# Side-chain recognition in a minibinder for N-alpha-acetyltransferase 40

The target was N-alpha-acetyltransferase 40 from Sordariomycetes.

Target sequence: MSPAPRKRRRAPTNPIGAANRKPDEEFMKDHLQSSTDWTSWTHPKTDKPYVLSLKSSSALAQHELQACFDLIDHTSGADYRASKDGWRPASKMKEMRSPDLRYILVKDADGDDGGKTCGFTSLMPTFEEGEAVVYCYEIHLLEELRGTGMGRLLMDHLVRVAESIPIIEKVMLTCFLANAGARAFYERLGFERDAISPVERRLRFGKVFVPDYLIMSRRVRGEGGSIKPQNGDSEKTGA

Starting binder sequence: MSEEEFEEIADFLRRHRGRFWYLGVRKLARLAARFLRDNPEGAAALMEKAREVLTEEQLDVLIDLIEEFMREEQ

The two are predicted to dock like this:
Amino acid sequence: MSPAPRKRRRAPTNPIGAANRKPDEEFMKDHLQSSTDWTSWTHPKTDKPYVLSLKSSSALAQHELQACFDLIDHTSGADYRASKDGWRPASKMKEMRSPDLRYILVKDADGDDGGKTCGFTSLMPTFEEGEAVVYCYEIHLLEELRGTGMGRLLMDHLVRVAESIPIIEKVMLTCFLANAGARAFYERLGFERDAISPVERRLRFGKVFVPDYLIMSRRVRGEGGSIKPQNGDSEKTGA
Amino acid sequence: MSEEEFEEIADFLRRHRGRFWYLGVRKLARLAARFLRDNPEGAAALMEKAREVLTEEQLDVLIDLIEEFMREEQ
Repeated sequence: MSPAPRKRRRAPTNPIGAANRKPDEEFMKDHLQSSTDWTSWTHPKTDKPYVLSLKSSSALAQHELQACFDLIDHTSGADYRASKDGWRPASKMKEMRSPDLRYILVKDADGDDGGKTCGFTSLMPTFEEGEAVVYCYEIHLLEELRGTGMGRLLMDHLVRVAESIPIIEKVMLTCFLANAGARAFYERLGFERDAISPVERRLRFGKVFVPDYLIMSRRVRGEGGSIKPQNGDSEKTGA
Repeated sequence: MSEEEFEEIADFLRRHRGRFWYLGVRKLARLAARFLRDNPEGAAALMEKAREVLTEEQLDVLIDLIEEFMREEQ
């Protein structure tokens, strides 16, 4: 190799920034690709084929973004509406286009125009409280994909991304306390309450703060929780 | 605490009003605790700016976290 071009030597100074600047094809190759084709999946009960794909938030077509939004509303909209801040569609849409956010979409393979979006997860390599993490922003499945292992597969992909980036220590997520099914799902996958998760606090003037969510994490470079196989379990969605 | 650091957190808080706000408030509390230890006269201005992006409850949580982090910085 010739002496490194000056542009290569001036390129990313940290692995998070380097990963976030990659085009989707390069990100997929470097952080998601395995010895087997990760993009094909067959429903274990119906034999229906599905295709997985990776897209940065800026590369989503508007109809793909809308389908993901509708999935969030479908699976977690009640929890948002019951939360202190409620459901705010315009803010959610803006969040869904956040820089550095990437989507793993699950589409049926039968459909025209790339198929129907039947599930997704979204992820961001980032820093939280001085630690490098992969943050799972969302994970949502239509009913047809629940209890099939797809939720576990999607989280395994997030763990693979985290393991592929040297400084990343854990996968993190936020889970509504009202969503006991999602919490149980994450716990089976080795997630536990993160040290920075909100707790009940006594505030000024006799007020009490009671959180409506927790922050969970799973470490990738130590003794992580074991993922215990669960045959036929429904995966609860909602990160 | 620079104006840029505050605005990055404020943008995060404006974007993430639901289940992510606590992450932003923790970051702000840590920066504020370091700033106020050396600049106690800046407390009123900081709180005034924080009110622009936080609910009353979130502000109360911020104040409690600042006090906690200032004790840790001893």

All structures and binding effects described here were computed, and none has been tested by experiment.

## 1. R19W, Y22V, E57W and I63S

The first design made the swaps R19W, Y22V, E57W and I63S. The binder's loop residue R19 had hydrogen-bonded to target Y80, formed a salt bridge with E138 and rested against T174, F176 and Y213. Binder Y22 had touched target P198 and Y213, while E57 paired with target K84 and I63 grazed target R204.

Predicted binding was much weaker than for the starting design. The binder took a different pose, with W19 against target Y135, Y137 and T174, V22 beside E95, and W57 near K94 and P99. Losing several anchors at once probably unseated it.

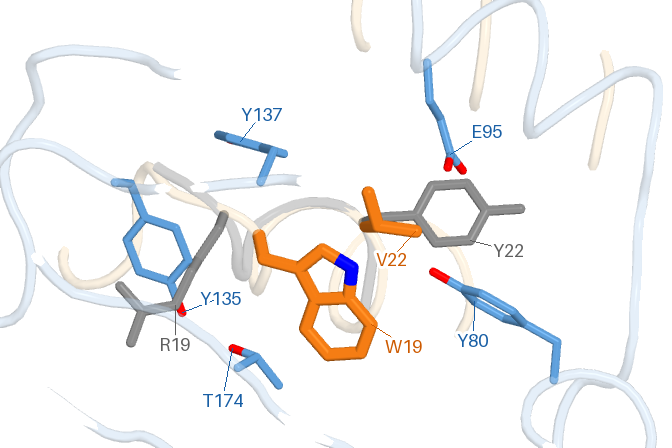
R19W and Y22V near target Y80, E95, Y135, Y137 and T174, with the old binder laid onto the new pose, old side chains gray, new ones orange and target residues blue. The close-ups each come from a single predicted structure, whose polar contacts are dashed; some don't hold up in repeat predictions, and the text doesn't count them.

## 2. R15M and R19Q

R15M replaced a first-helix arginine that lay against target K94, and R19Q removed the charge facing target E138.

Expected affinity was essentially unchanged. M15 touched target K94 and E95, while Q19 kept the hydrogen bond to Y80 and the packing against T174, F176 and Y213. A long, neutral polar side chain could apparently manage here without the salt bridge.

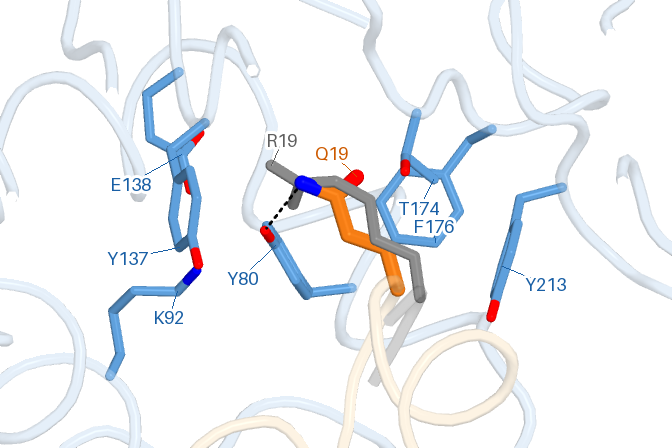
R19Q among target Y80, E138, T174, F176 and Y213.

## 3. L23F and R26E

L23F and R26E altered the second helix, where L23 nestled against target E128, Y135 and I215, and R26 paired with target E129 and touched I196.

The modelled interface deteriorated sharply. F23 shifted toward target E129 and I196, E26 made no lasting contact, and binder Y22 left target Y213. The ring may have fitted the leucine's site poorly, and the new carboxylate may have been repelled by E129.

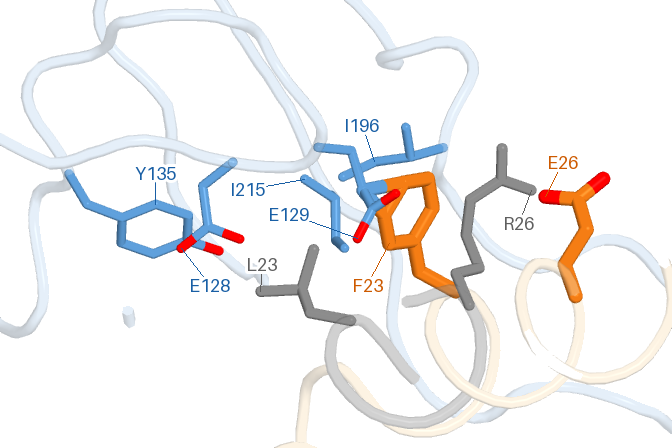
L23F and R26E near target E128, E129, Y135, I196 and I215.

## 4. R19S and E68Y

R19S shortened the side chain reaching target Y80, E138 and F176. E68Y replaced a fourth-helix glutamate paired with target R201.

This design was expected to be a weaker binder. S19 retained only a hydrogen bond from its backbone to target Y213, and Y68 merely brushed R201. Serine was probably too short to replace arginine's packing, though the lost salt bridge at position 68 could also have mattered.

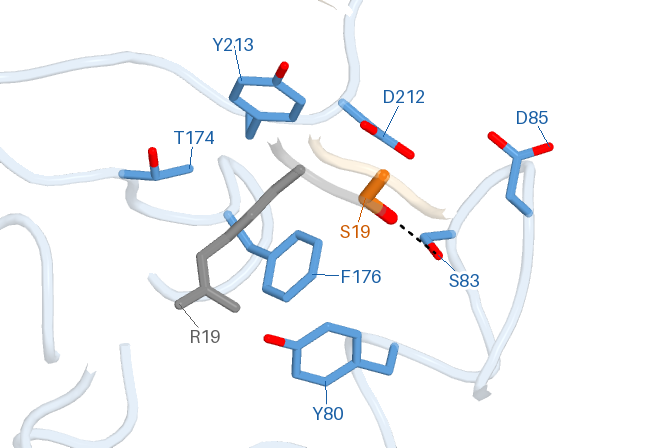
R19S near target Y80, T174, F176 and Y213.

## 5. R17T and R26Q

R17T changed a loop residue resting on target D85, and R26Q neutralized a partner of target E129.

Predicted binding held about level. T17 lay against target S91 and K92 and hydrogen-bonded to E95, while Q26 still touched E129. Either neither arginine was essential, or the new loop contacts offset the loss.

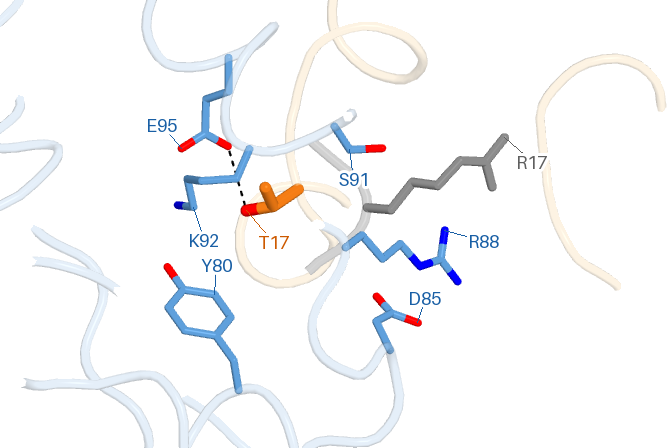
R17T near target D85, S91, K92 and E95.

## 6. H16F and R17T

H16F replaced a loop histidine lying against target E95 and Y137. It came with R17T, again at the residue beside target D85.

The pair was predicted to stabilize the complex, and both swaps were carried forward in the best design so far. F16 kept the histidine's partners and added target S98, whereas T17 only skimmed S91 and E95. A larger, less polar ring plausibly covered the surface beside Y137 better, although H16F was never tested alone.

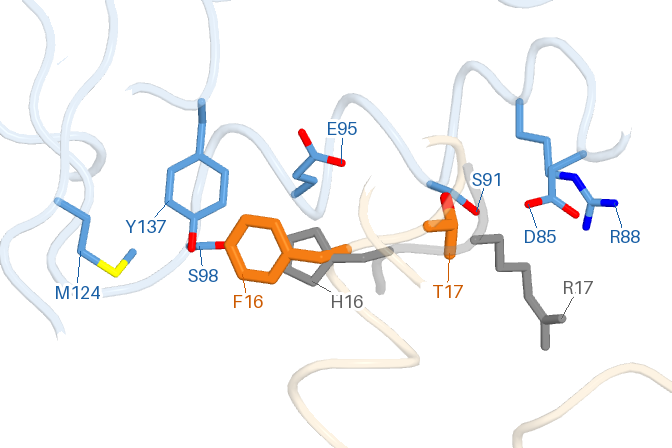
H16F and R17T near target D85, S91, E95, S98 and Y137.

## 7. R19K and R26Q

R19K kept a positive charge opposite target E138, while R26Q removed the one opposite target E129.

Expected affinity stayed close to that of design 6. K19 preserved the salt bridge and lay against target Y80, T174, F176 and Y213. Q26 touched E129, which remained paired with binder R30. Lysine's length and charge seemed an adequate substitute for arginine's.

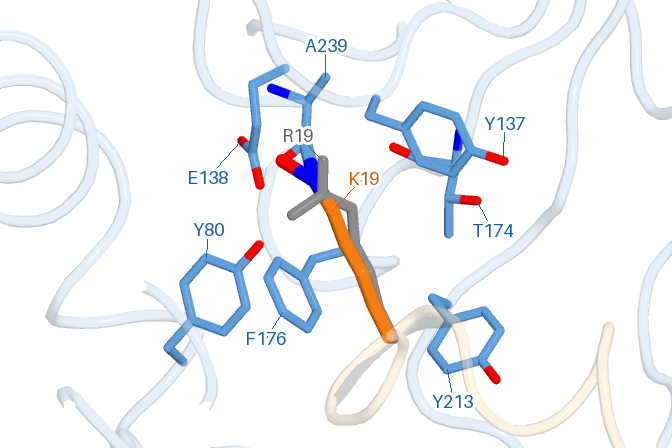
R19K among target Y80, E138, T174, F176 and Y213.

## 8. F16V, F20I, L23F and E57D

F16V and F20I removed rings that both touched target E95 and Y137, with F20 also reaching Y135 and T174. L23F enlarged the residue beside target I215, and E57D shortened the partner of target K84.

These swaps were expected to reduce affinity greatly. V16 lost contact, I20 held only Y137, F23 missed I215, and D57 no longer paired with K84. Binder R19 also left target F176 and Y213. The smaller, branched side chains probably could not cover the surface that the rings had occupied.

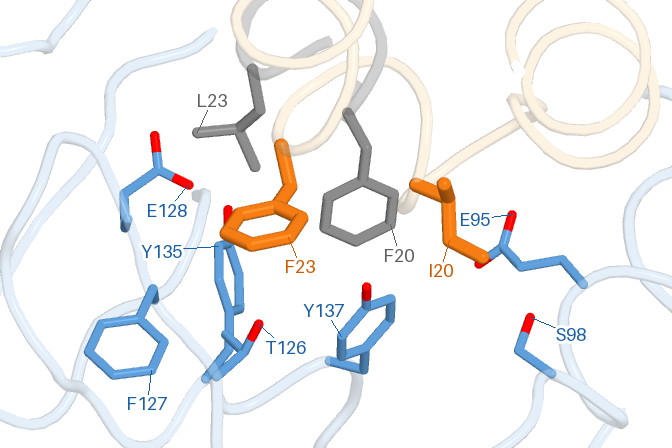
L23F and F20I near target E95, E128, Y135 and Y137.

## 9. R15I, R19Q, V61A and E68A

R15I changed a residue now resting on target S98 and P99, and R19Q again removed the charge facing target E138. On the fourth helix, V61A trimmed a contact with target F209, and E68A removed a partner of target R201.

The predicted complex was strongly destabilized. I15 moved to target K94 and E95, and Q19 kept its packing but made no hydrogen bonds to the target. Neither alanine held a contact, and binder L65 also left R201. Since R19Q had been tolerated in design 2, the loosened fourth helix was a plausible cause.

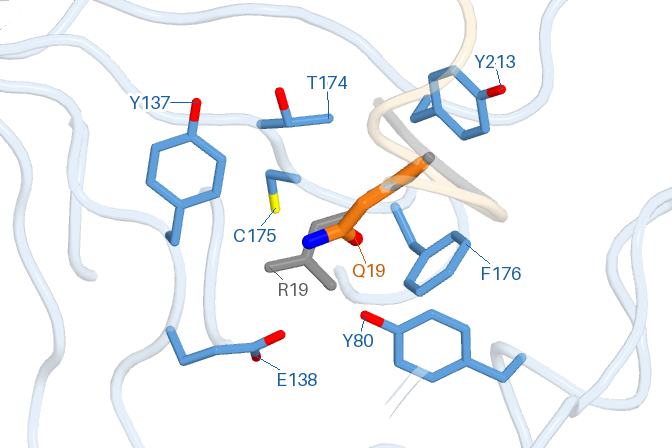
R19Q near target Y80, E138, T174, F176 and Y213.

## 10. Y22F, R26N, V61F and L65F

Y22F removed a hydroxyl from the ring touching target P198 and Y213, and R26N replaced a partner of target E129. V61F and L65F enlarged residues lying against target F209 and R201, respectively.

Predicted binding was far weaker. The model could not place the binder reliably, so its contacts offered no explanation. Crowding by the added rings on the fourth helix was one possibility.

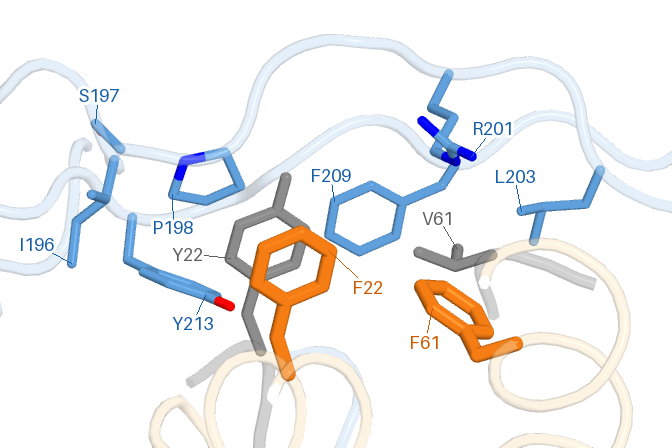
Y22F and V61F near target P198, R201, L203, F209 and Y213.

## 11. W21G, K27R, A33V and D64S

W21G removed an indole that hydrogen-bonded to target D85 and touched F209. K27R and D64S changed the salt-bridge partners of target E128 and R201, respectively, and A33V lay away from the interface.

The modelled interface deteriorated. G21 made only glancing contact, R27 and V33 made none that lasted, and S64 hydrogen-bonded to R201 in place of the salt bridge. Binder F16 also lost its hold on target E95, S98 and Y137. Glycine's flexibility may have unsettled the start of the second helix and the neighboring loop.

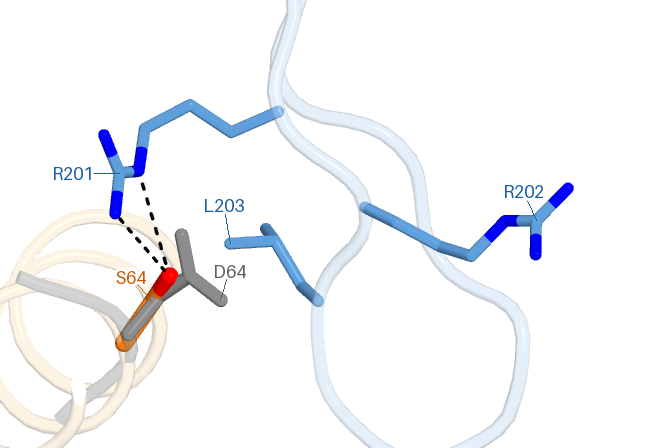
D64S beside target R201, R202 and L203.

## 12. F20Y, W21A, K27R and L59Y

F20Y added a hydroxyl to the ring against target E95, Y135, Y137 and T174. W21A removed the indole beside target D85 and F209, K27R lengthened the partner of target E128, and L59Y changed a residue with no lasting target contact.

The design was expected to be a stronger binder and became the best design so far, carrying all four swaps forward. Y20 hydrogen-bonded to the backbone of target Y137, and R27 both paired with E128 and bonded to the backbone of F127. A21 made no steady contact and Y59 grazed target R204, while binder F16 gained target M124 and Y22 gained F209.

The new backbone bonds may have helped, though no swap was isolated and R27 had found no partner in design 11. The indole was evidently dispensable here, and alanine suits a helix better than glycine does.

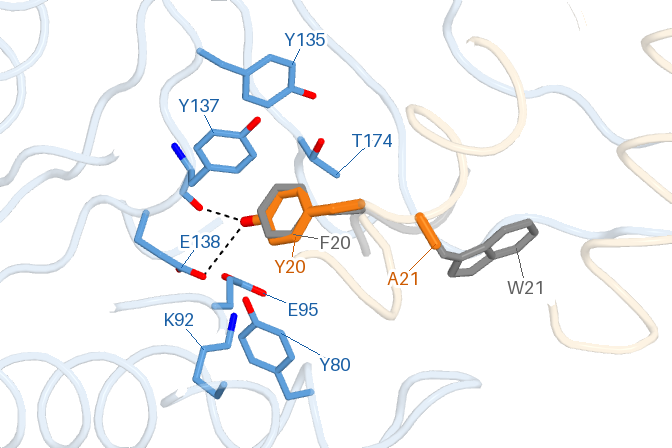
F20Y and W21A near target Y80, E95, Y135, Y137 and T174.

## 13. F16L, R27Y, R30Y and V61F

F16L replaced the ring against target E95, S98, M124 and Y137. R27Y and R30Y removed the charges facing target E128 and E129, and V61F enlarged the residue against target L203 and F209.

Expected affinity fell far below that of design 12. No dependable pose emerged, leaving the cause uncertain. Tyrosines could not form the former salt bridges, and V61F had also been present in the similarly unresolved design 10.

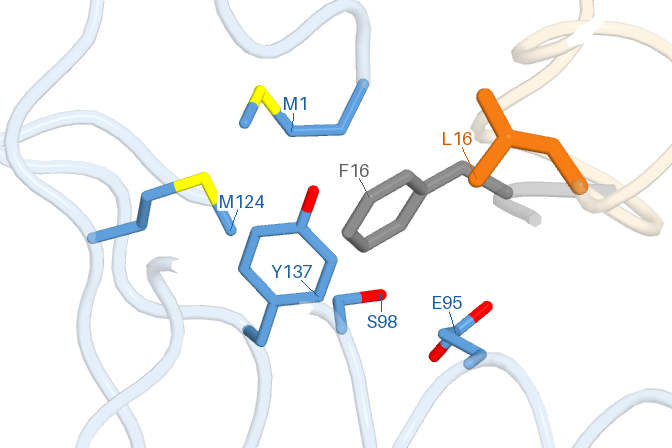
F16L near target E95, S98, M124 and Y137.

## 14. A32G and I63V

A32G altered a second-helix residue outside the interface, and I63V shortened one resting on target R204.

The modelled interface was little changed. G32 stayed clear of the target and V63 only brushed R204, suggesting that this packing contributed little.

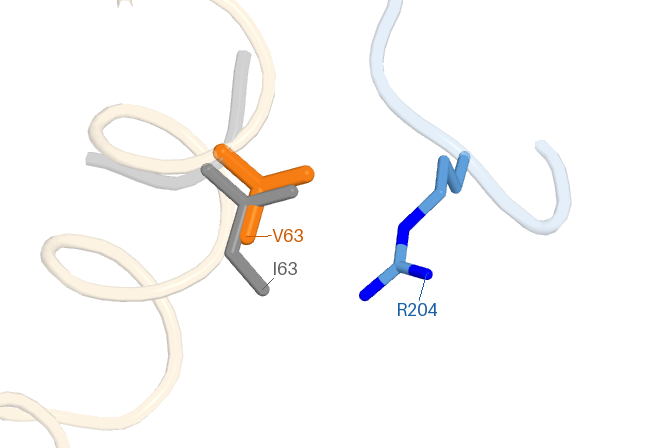
I63V beside target R204.

## 15. T17P and N39D

T17P changed the loop residue skimming target S91 and E95, while N39D added a charge in a loop away from the target.

Predicted binding remained about the same, and neither swap was kept. P17 made the same light contacts and D39 made none, so the first loop apparently accommodated proline's rigid backbone.

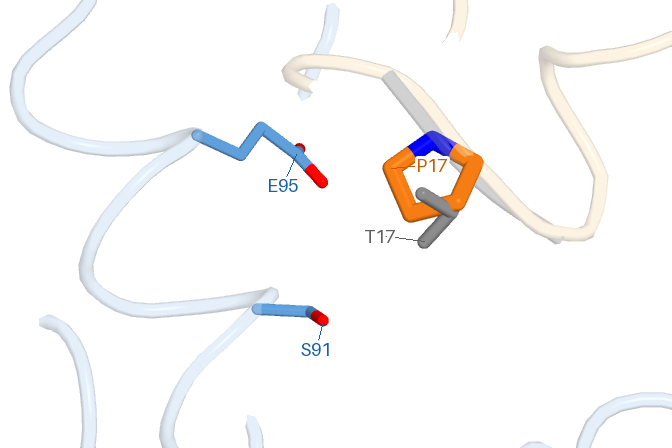
T17P near target S91 and E95.

## What the target favors

Design 12 was the best overall, combining H16F, R17T, F20Y, W21A, K27R and L59Y. Its interface was modelled with confidence, and its predicted binding was much stronger than the starting design's.

Final binder sequence: MSEEEFEEIADFLRRFTGRYAYLGVRRLARLAARFLRDNPEGAAALMEKAREVLTEEQYDVLIDLIEEFMREEQ

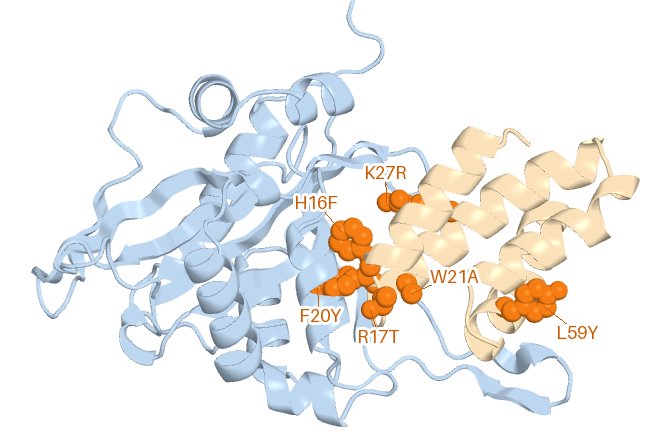
The final complex, with the target pale blue, the binder pale orange and side chains that differ from the start shown as orange spheres.

The predictions favor aromatic rings at binder positions 16 and 20, against target E95 and Y137, with a tyrosine at 20 able to bond to the target backbone. Position 19 suits a long polar side chain reaching target Y80, T174, F176 and Y213: arginine, lysine or, in one setting, glutamine. Binder Y22 and L23 supply packing against target P198, Y213, Y135 and I215.

They also favor complementary charge. Basic residues at binder positions 26, 27 and 30 face target E128 and E129, although 26 tolerates glutamine. On the fourth helix, acidic E56, E57, D60, D64 and E68 meet target K84, R201, R204 and K207, while a compact V61 fits against L203 and F209. Binder positions 17 and 63 appear more permissive.

The changes to avoid, all inferred from combined swaps, are serine or tryptophan at binder position 19, small branched residues at 16 and 20, glycine at 21, phenylalanine at 23, a negative charge at 26, alanine or phenylalanine at 61, and loss of the acids facing target R201.